# Side-chain swaps in a minibinder against a PIN domain-containing protein

The target was a PIN domain-containing protein from the FCB group, possibly one domain of it: MKVLFDTNLWISFMIGKRLASLADVLCRNDVQVYMSELLLDEIQTVIARPKFNVIISQESRQAFVDMVDNVCHWTPITIQAESPIRDIKDLFILSMAESVPVDFIISGDKDLTELESHAGIPILSYSEFLNKLGL

The starting design was a helical minibinder of 92 residues: SELKKIRKELGVLQLQFSLWRSAFERSGLKEKTKELNDFKAELDKKMKEAKEKGEKSEEEILQEKLKILGSFIAENGPENEKILEEVKKKAQ

Here is the predicted structure of the unmutated complex.
């Protein structure tokens, strides 16, 4: 199955949350996590904010990039999603999901989860996703 | 392939290790920081020497790295996670 993690889920991994469960997910041969240059740039912009500099060093940022290069499948964004959502950053997540296309969007963002699905693609919380994997 | 699986596991473990180093260094935990720095330096040296010898495949070298790093994280993880959570609370 092909999945997309939103920006905030990636940030939670970067601050040491849920890393054990991420390892369990990535060890599965049937899960493919997708990334784009735009999503990686957004993540790096967020972690450059002062509140993250207390925990996240340049070395940790490089370790994250190296992990993404080893773990993720890359996609260009070739479809511009149409949605009533207001946040442009959420709209690019939906566009990325269509471009693969992914089987699931994994997000805790209410603006996304209240849609329940986008273009036939279900939107799950990370906990719901782990339950689906039997983790 | 087995190499891809090894790289995925290493990626997560290396991120976890780097987060401990970063948090402990920035919190002034000098003894813990030195412990992690010494381990990393010795691991990096061992991997470099193995690669330069040319006697092992990339898969064998990375599997050895995974075993060494994985054992360190398993042995030190409970204590280091406790310290990390304390550091995060003080930073809030």

The site was largely helical, with a hydrophobic centre that included target Met14, Leu19, Ala23, Phe64 and Met67. Target Cys27, Asn70 and Val71 formed one flank, and the stretch from Val54 to Ser60 the other. Binder helix 1 ran across this surface, while helix 3 met target Ile15, Val54 and Ile55. All structures and binding effects described here were computed, and would need confirming by experiment.

## Trial 1: p.Lys8Trp

Binder Lys8, in helix 1, rested against target Val71 and was swapped for tryptophan. For the binder in complex with the target, this was predicted to be a strongly affinity-reducing change, and it was not kept. The variant could not be placed reliably, perhaps because a rigid indole did not fit where a flexible chain had lain.

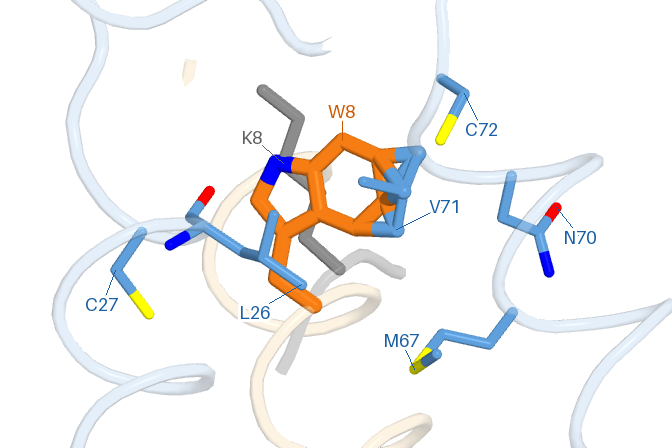
The p.Lys8Trp swap, with the old side chain in gray, the new one in orange, and target residues including Cys27 and Val71 in blue. In every panel, a dashed line is a polar contact in that particular model; the text follows the consensus of the predictions, so the two can differ.

## Trial 2: p.Leu19Ala

Binder Leu19, which met target Met14 from helix 1, was shortened to alanine. Once p.Leu19Ala was in the sequence, predicted affinity was lower, and the starting design stood. No dependable binding geometry emerged. A methyl group probably covered too little of this hydrophobic patch.

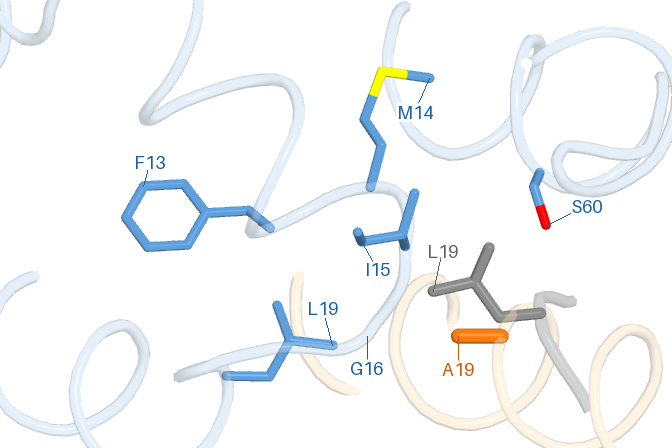
The binder's p.Leu19Ala swap, with target Phe13, Met14, Ile15 and Leu19.

## Trial 3: p.Leu84Met

Methionine replaced binder Leu84, a helix 3 residue with no consistent target contact. After p.Leu84Met, the binder was predicted to bind more tightly, and it became the best design so far. Met84 only grazed target Ile55, while binder Leu15 gained contact with target Met14. The more flexible side chain may have let the interface settle, although its own contact explained little.

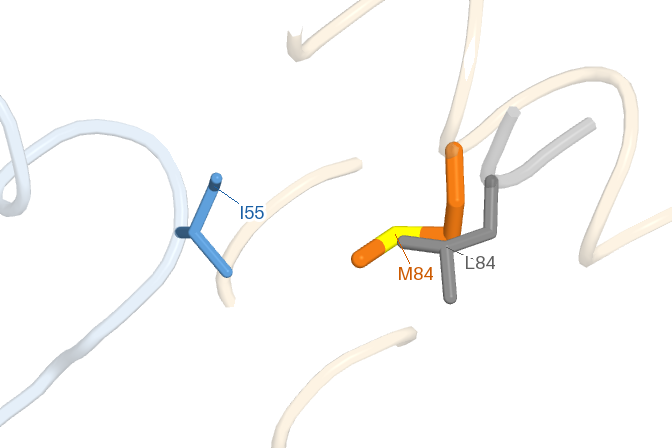
The p.Leu84Met swap, with target Ile55.

## Trial 4: p.Arg26Lys

Binder Arg26, in helix 1, hydrogen-bonded to the backbone of target Asn53 and Ile56 and lay against Asn53, Val54 and Ser57. Changing it to lysine seemed to do little to predicted binding, so arginine stayed. Lys26 preserved everything except the bond to Ile56, suggesting that this bond contributed little.

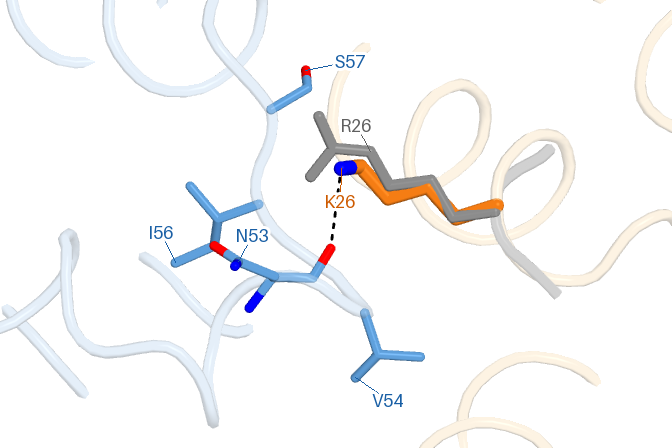
The p.Arg26Lys swap, with target Asn53, Val54, Ile56 and Ser57.

## Trial 5: p.Arg7Lys

Binder Arg7, early in helix 1, brushed target Asn70 and was swapped for lysine. The prediction was essentially unchanged binding, and the swap was not adopted. Lys7 made the same marginal contact, as might be expected of two long, positive side chains at the rim of an interface.

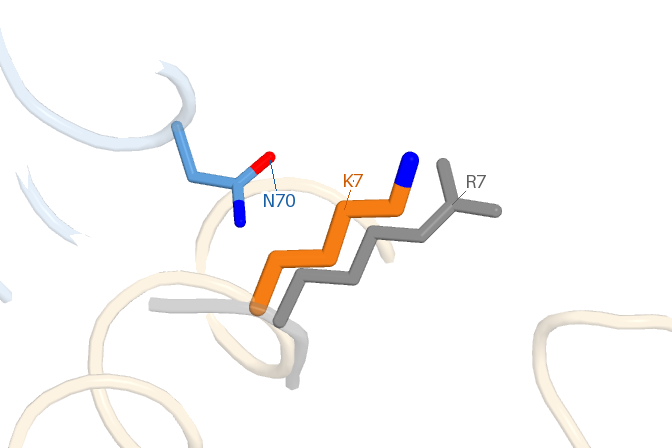
The p.Arg7Lys swap, with target Asn70.

## Trial 6: p.Val87Leu

Leucine replaced binder Val87, which just reached target Val54 from helix 3. In the modelled complex, this was an affinity-reducing change, and valine was retained. Although larger, Leu87 held no steady contact with the target. Its shape may have fitted less well, but so faint a lost contact hardly explained the result.

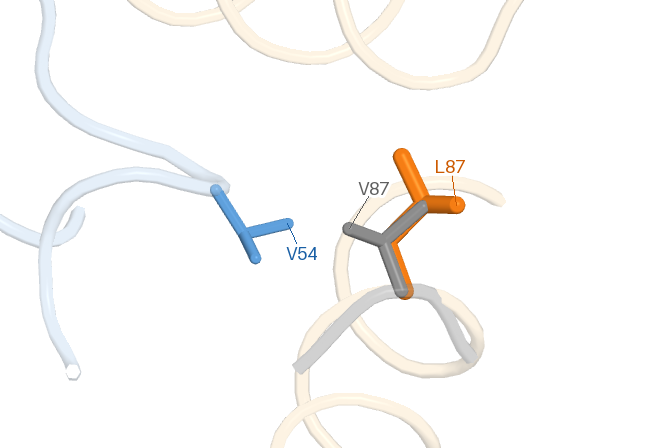
The p.Val87Leu swap, with target Val54.

## Trial 7: p.Gln16Arg

Binder Gln16, midway along helix 1, lay against target Leu19 and was swapped for arginine. With p.Gln16Arg in the sequence, computed affinity was higher, and the swap joined Met84 in the best design so far.

Arg16 reached both target Leu19 and Ala20. Binder Lys8 gained contact with target Cys27 and hydrogen bonds to the backbone of target Leu26 and Arg28. In exchange, binder Lys5 left target Cys27, binder Val12 left target Leu19, and binder Lys88 lost its bond to the backbone of target Ile15. The longer side chain may have seated helix 1 more favorably.

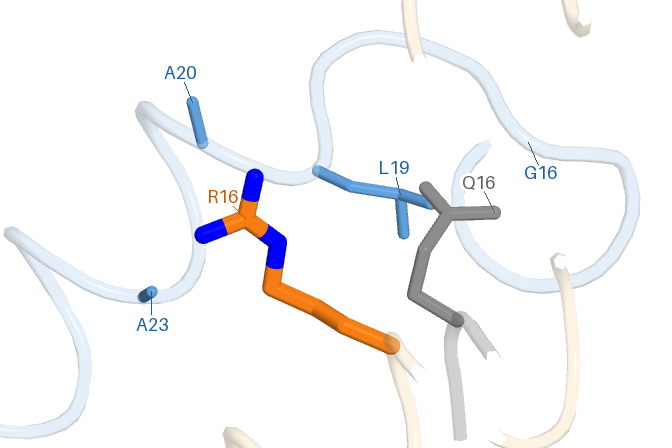
The p.Gln16Arg swap, with target Gly16, Leu19, Ala20 and Ala23.

## Trial 8: p.Arg16Gln and p.Thr33Val

Binder Arg16, on target Leu19 and Ala20, reverted to glutamine, while binder Thr33, in helix 2 without a stable target contact, became valine. After these swaps, the binder was expected to bind more loosely, and neither was kept.

Gln16 touched only target Leu19, and Val33 found no partner. Binder Lys8 lost its recently gained contacts, although binder Val12, Ser22 and Lys88 recovered earlier ones. Since this largely mirrored trial 7, the reversion was the likelier cause, though Val33 was not tested alone.

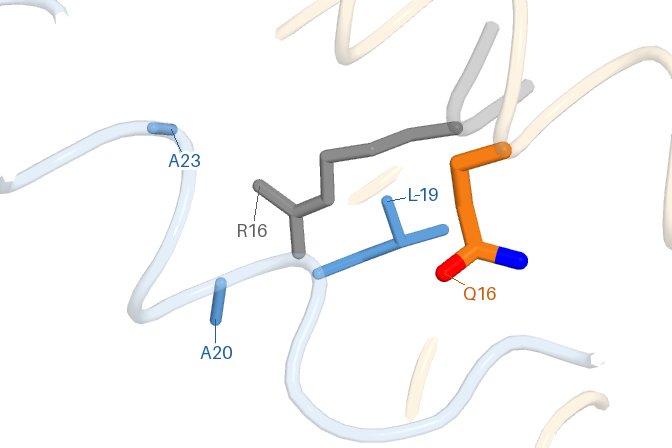
The p.Arg16Gln swap, with target Leu19, Ala20 and Ala23.

## Trial 9: p.Val12Ile

Binder Val12, in helix 1, sat among target Ala23, Leu26 and Cys27. The change to isoleucine appeared neither to help nor to hurt modelled binding, and valine remained. Ile12 traded target Cys27 for Val71, and binder Lys8 also lost Cys27. The extra carbon seemingly redistributed the packing without improving it.

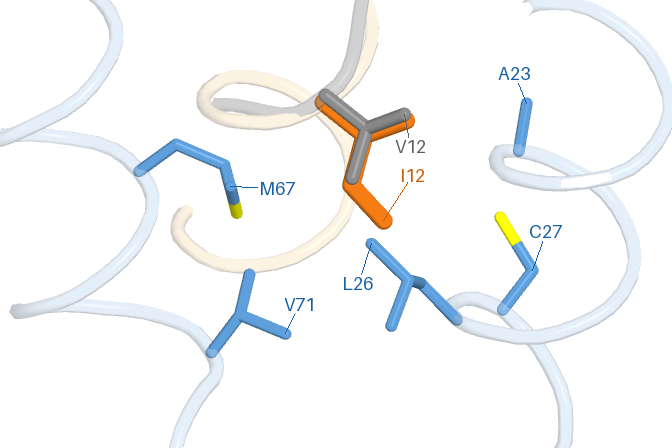
The p.Val12Ile swap, with target Ala23, Leu26, Cys27 and Val71.

## Trial 10: p.Leu15Arg and p.Arg16His

Binder Leu15, nestled among target Met14, Ala63, Phe64 and Met67, became arginine. Its helix 1 neighbor Arg16, on target Leu19 and Ala20, became histidine. The prediction was greatly reduced binding, and the pair was discarded. No trustworthy complex was obtained. A charge in the hydrophobic centre was a plausible cause, but losing Arg16 could also have contributed.

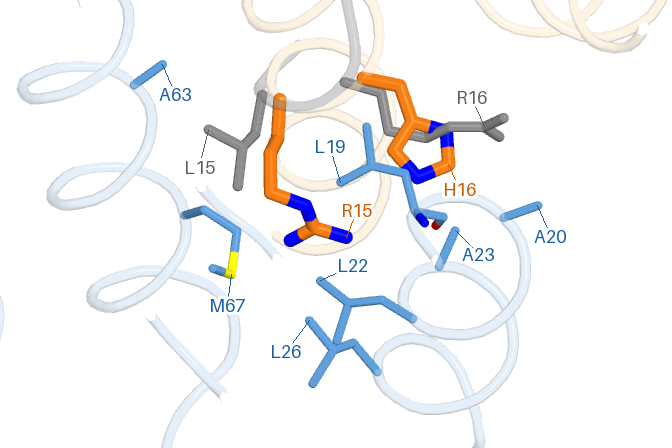
The p.Leu15Arg and p.Arg16His variant laid onto the earlier design's pose, with target Leu19, Ala20, Ala63 and Met67.

## Trial 11: p.Lys8Ile and p.Leu19Lys

Isoleucine replaced binder Lys8, which bonded to the backbone of target Leu26 and Arg28 and touched Cys27 and Val71. Lysine simultaneously replaced binder Leu19, on target Met14. For the complex, the pair was computed to be strongly affinity-reducing, and it was not carried forward. The binder's placement became uncertain. Isoleucine's side chain could not donate hydrogen bonds, and lysine brought charge to a nonpolar patch, so either might have been responsible.

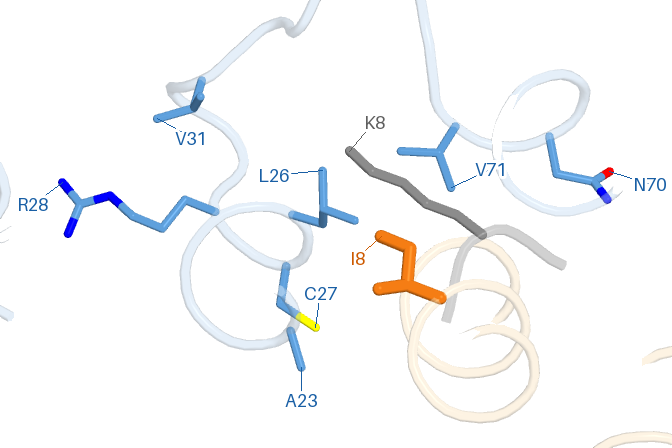
The p.Lys8Ile swap, with target Leu26, Cys27, Arg28 and Val71.

## Trial 12: p.Gly11Ile and p.Ser22Gln

In helix 1, binder Gly11, which skimmed target Met67, became isoleucine, and binder Ser22, hydrogen-bonded to the backbone of target Ser57, became glutamine. Once both were present, predicted affinity was far lower, and the best design so far stood. Contacts could not be assigned with confidence. Both swaps enlarged small residues close to the target, so crowding at either position was possible.

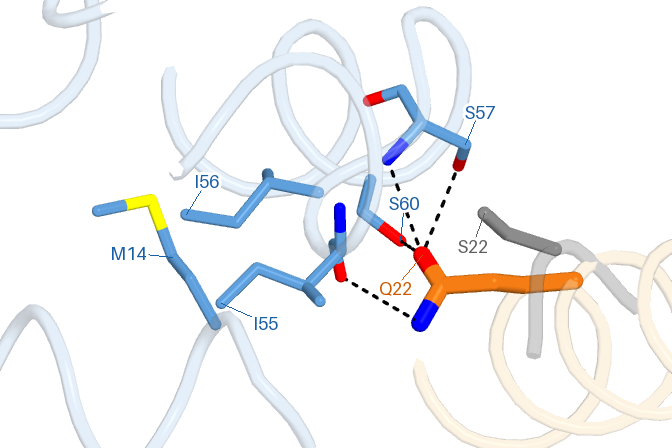
The p.Ser22Gln swap, with target Ile55, Ile56, Ser57 and Ser60.

## Trial 13: p.Lys88Val

Binder Lys88, in helix 3, lay against target Ile15 and the likewise positive Lys17, and was swapped for valine. After p.Lys88Val, the binder was predicted to bind much more tightly, making it the best design so far.

Val88 nestled against target Ile15 and Ile55. Binder Val12 gained contact with target Met67, binder Met84 reached target Ile15, and binder Ser22 added a hydrogen bond to target Ser57. The swap probably both relieved charge repulsion and gave two isoleucines a compact nonpolar partner.

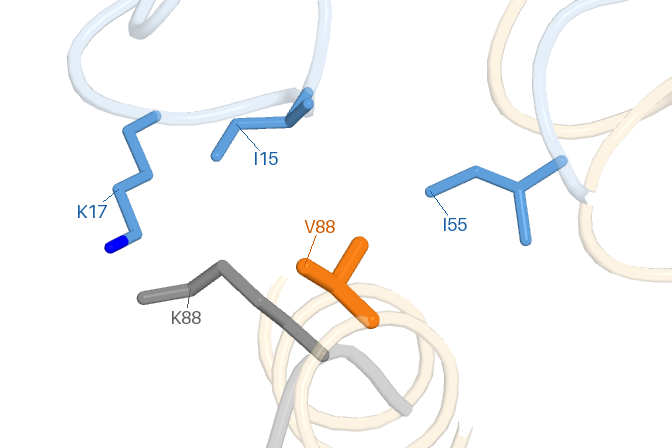
The p.Lys88Val swap, with target Ile15, Lys17 and Ile55.

## Trial 14: p.Arg26Glu and p.Glu81Asp

Glutamate replaced binder Arg26, which bonded to the backbone of target Asn53 and Ile56 and touched Ile55 and Ser57. Aspartate replaced binder Glu81, which grazed target Ala20 from helix 3. Together the changes seemed to help predicted binding, and both entered the best design so far.

Glu26 rested on target Val54 and Asp81 on target Leu19, while binder Val12 and Ser22 lost the contacts gained in trial 13. These contacts did not clearly explain the improvement. A more negative binder might have suited nearby target lysines, but neither swap could be credited alone.

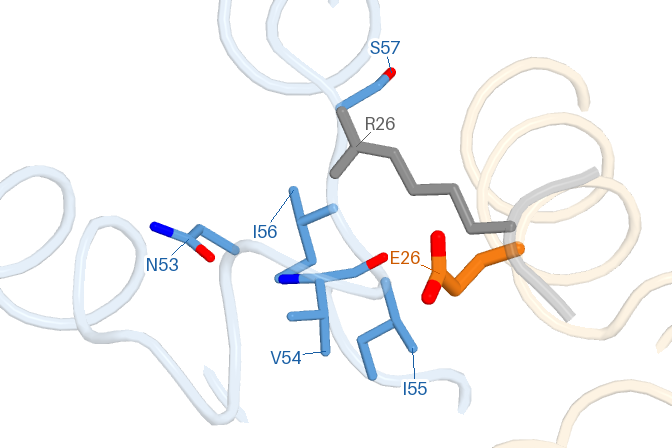
The p.Arg26Glu swap, with target residues Asn53 to Ser57.

## Trial 15: p.Leu19Lys

Binder Leu19, still against target Met14, was swapped for lysine, this time alone. The computed verdict was sharply reduced binding, and leucine stayed.

Lys19 hydrogen-bonded to the backbone of target Met14 and Ile55 and touched target Met14, Ile15 and Leu19. Binder Ser18 and Val88 gained contacts, but binder Ser22 lost its bonds to the backbone of target Ile55 and Ser57, and binder Asp81 left target Leu19. The new bonds probably could not repay the cost of burying a charge and disturbing Ser22.

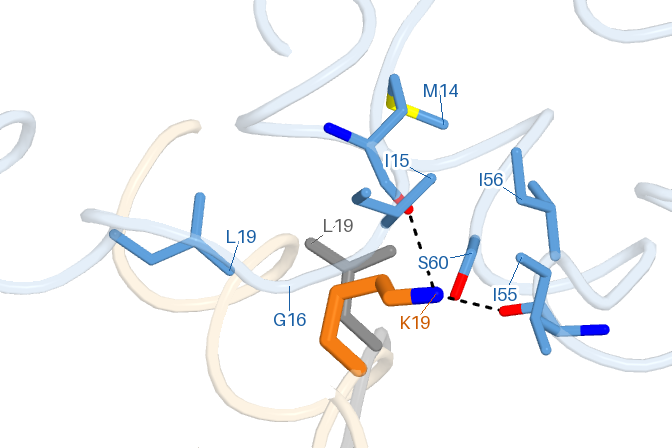
The binder's p.Leu19Lys swap, with target Met14, Ile15, Leu19 and Ile55.

## Trial 16: p.Met84Tyr

Binder Met84, now resting on target Gly16, became tyrosine. For the binder in complex, this was predicted to be roughly affinity-neutral, and methionine was retained. Tyr84 covered target Ile15 and Gly16 and bonded to the backbone of Met14. Binder Val12 regained target Met67, but binder Arg16 lost target Ala20, so gains and losses may have cancelled.

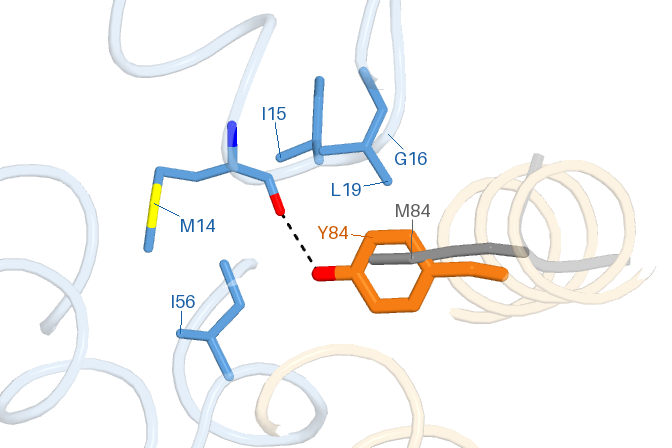
The p.Met84Tyr swap, with target Met14, Ile15 and Gly16.

## Trial 17: p.Lys8Ala

Binder Lys8, touching target Cys27 and Val71 and bonded to the backbone of Arg28, was trimmed to alanine. With p.Lys8Ala in place, expected affinity was lower, and lysine was kept.

Ala8 touched target Leu26 and Cys27 but made no hydrogen bond. Binder Lys5 reached target Cys27, binder Val12 shifted from Cys27 to target Leu19 and Leu22, and binder Leu15 and Arg16 lost target Ala63 and Ala20, respectively. Lysine had probably anchored this end of helix 1.

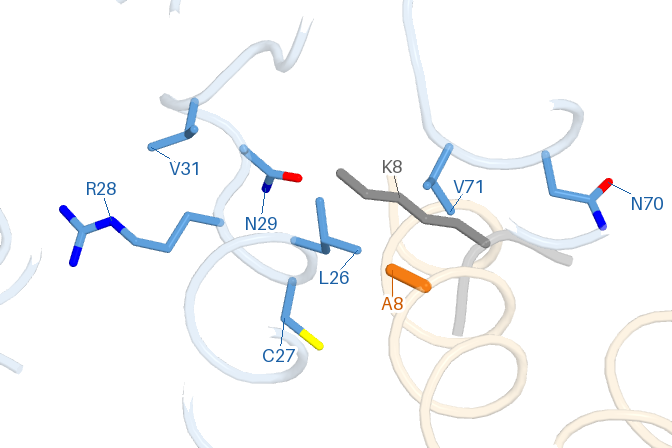
The p.Lys8Ala swap, with target Leu26, Cys27, Arg28 and Val71.

## Trial 18: p.Gly11Ala

Binder Gly11, in faint contact with target Met67, became alanine. After p.Gly11Ala, the binder was predicted to bind much as before, and the swap was not adopted. Ala11 met target Met67 and Asn70, and binder Ser18 settled against target Ser60. There was apparently room for a methyl group, but little benefit in adding one.

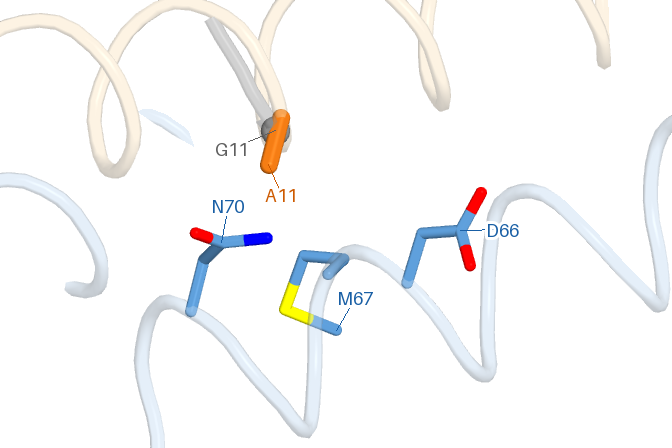
The p.Gly11Ala swap, with target Asp66, Met67 and Asn70.

## The resulting design and the target's preferences

The best design overall was that of trial 14, carrying p.Gln16Arg, p.Arg26Glu, p.Glu81Asp, p.Leu84Met and p.Lys88Val. It was predicted to bind far better than the starting design, through a confidently modelled interface.

Its sequence was: SELKKIRKELGVLQLRFSLWRSAFEESGLKEKTKELNDFKAELDKKMKEAKEKGEKSEEEILQEKLKILGSFIAENGPENDKIMEEVVKKAQ

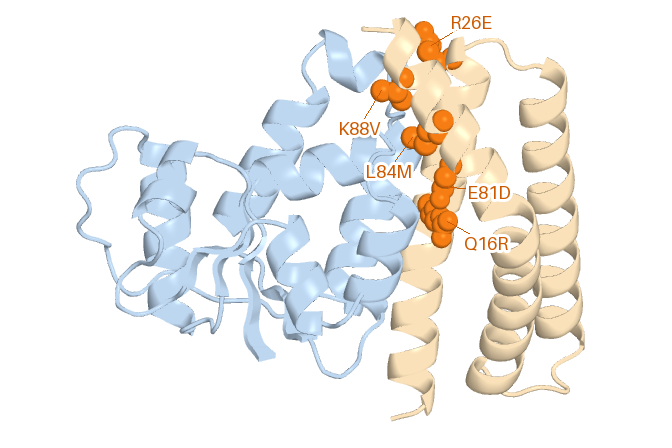
The final complex, with the target in pale blue, the binder in pale orange, and side chains that differ from the start as orange spheres.

The predictions favored a hydrophobic centre on binder helix 1, with Leu15 among target Phe13, Met14, Ala63, Phe64 and Met67, binder Leu19 on target Met14, and valine or isoleucine at position 12. Around it they favored long, positive side chains: binder Lys8 reaching the backbone of target Arg28, and binder Arg16 reaching target Ala20. On the other flank, binder Ser18 bonded to target Ser60, binder Arg21 formed a salt bridge with target Glu59, and binder Ser22 bonded to the backbone of target Ile55 and Ser57, although none of these three was varied alone.

On binder helix 3, the predictions favored compact, nonpolar Val88, valine over leucine at position 87, and methionine or tyrosine at position 84. Binder Glu26 and Asp81 were supported only as a pair. The choices to avoid in the binder were lysine at position 88 beside target Lys17, lysine or alanine at position 19, and tryptophan or alanine at position 8. Charge at position 15 and bulk at positions 11 and 22 also looked unfavorable, though only on the evidence of paired swaps.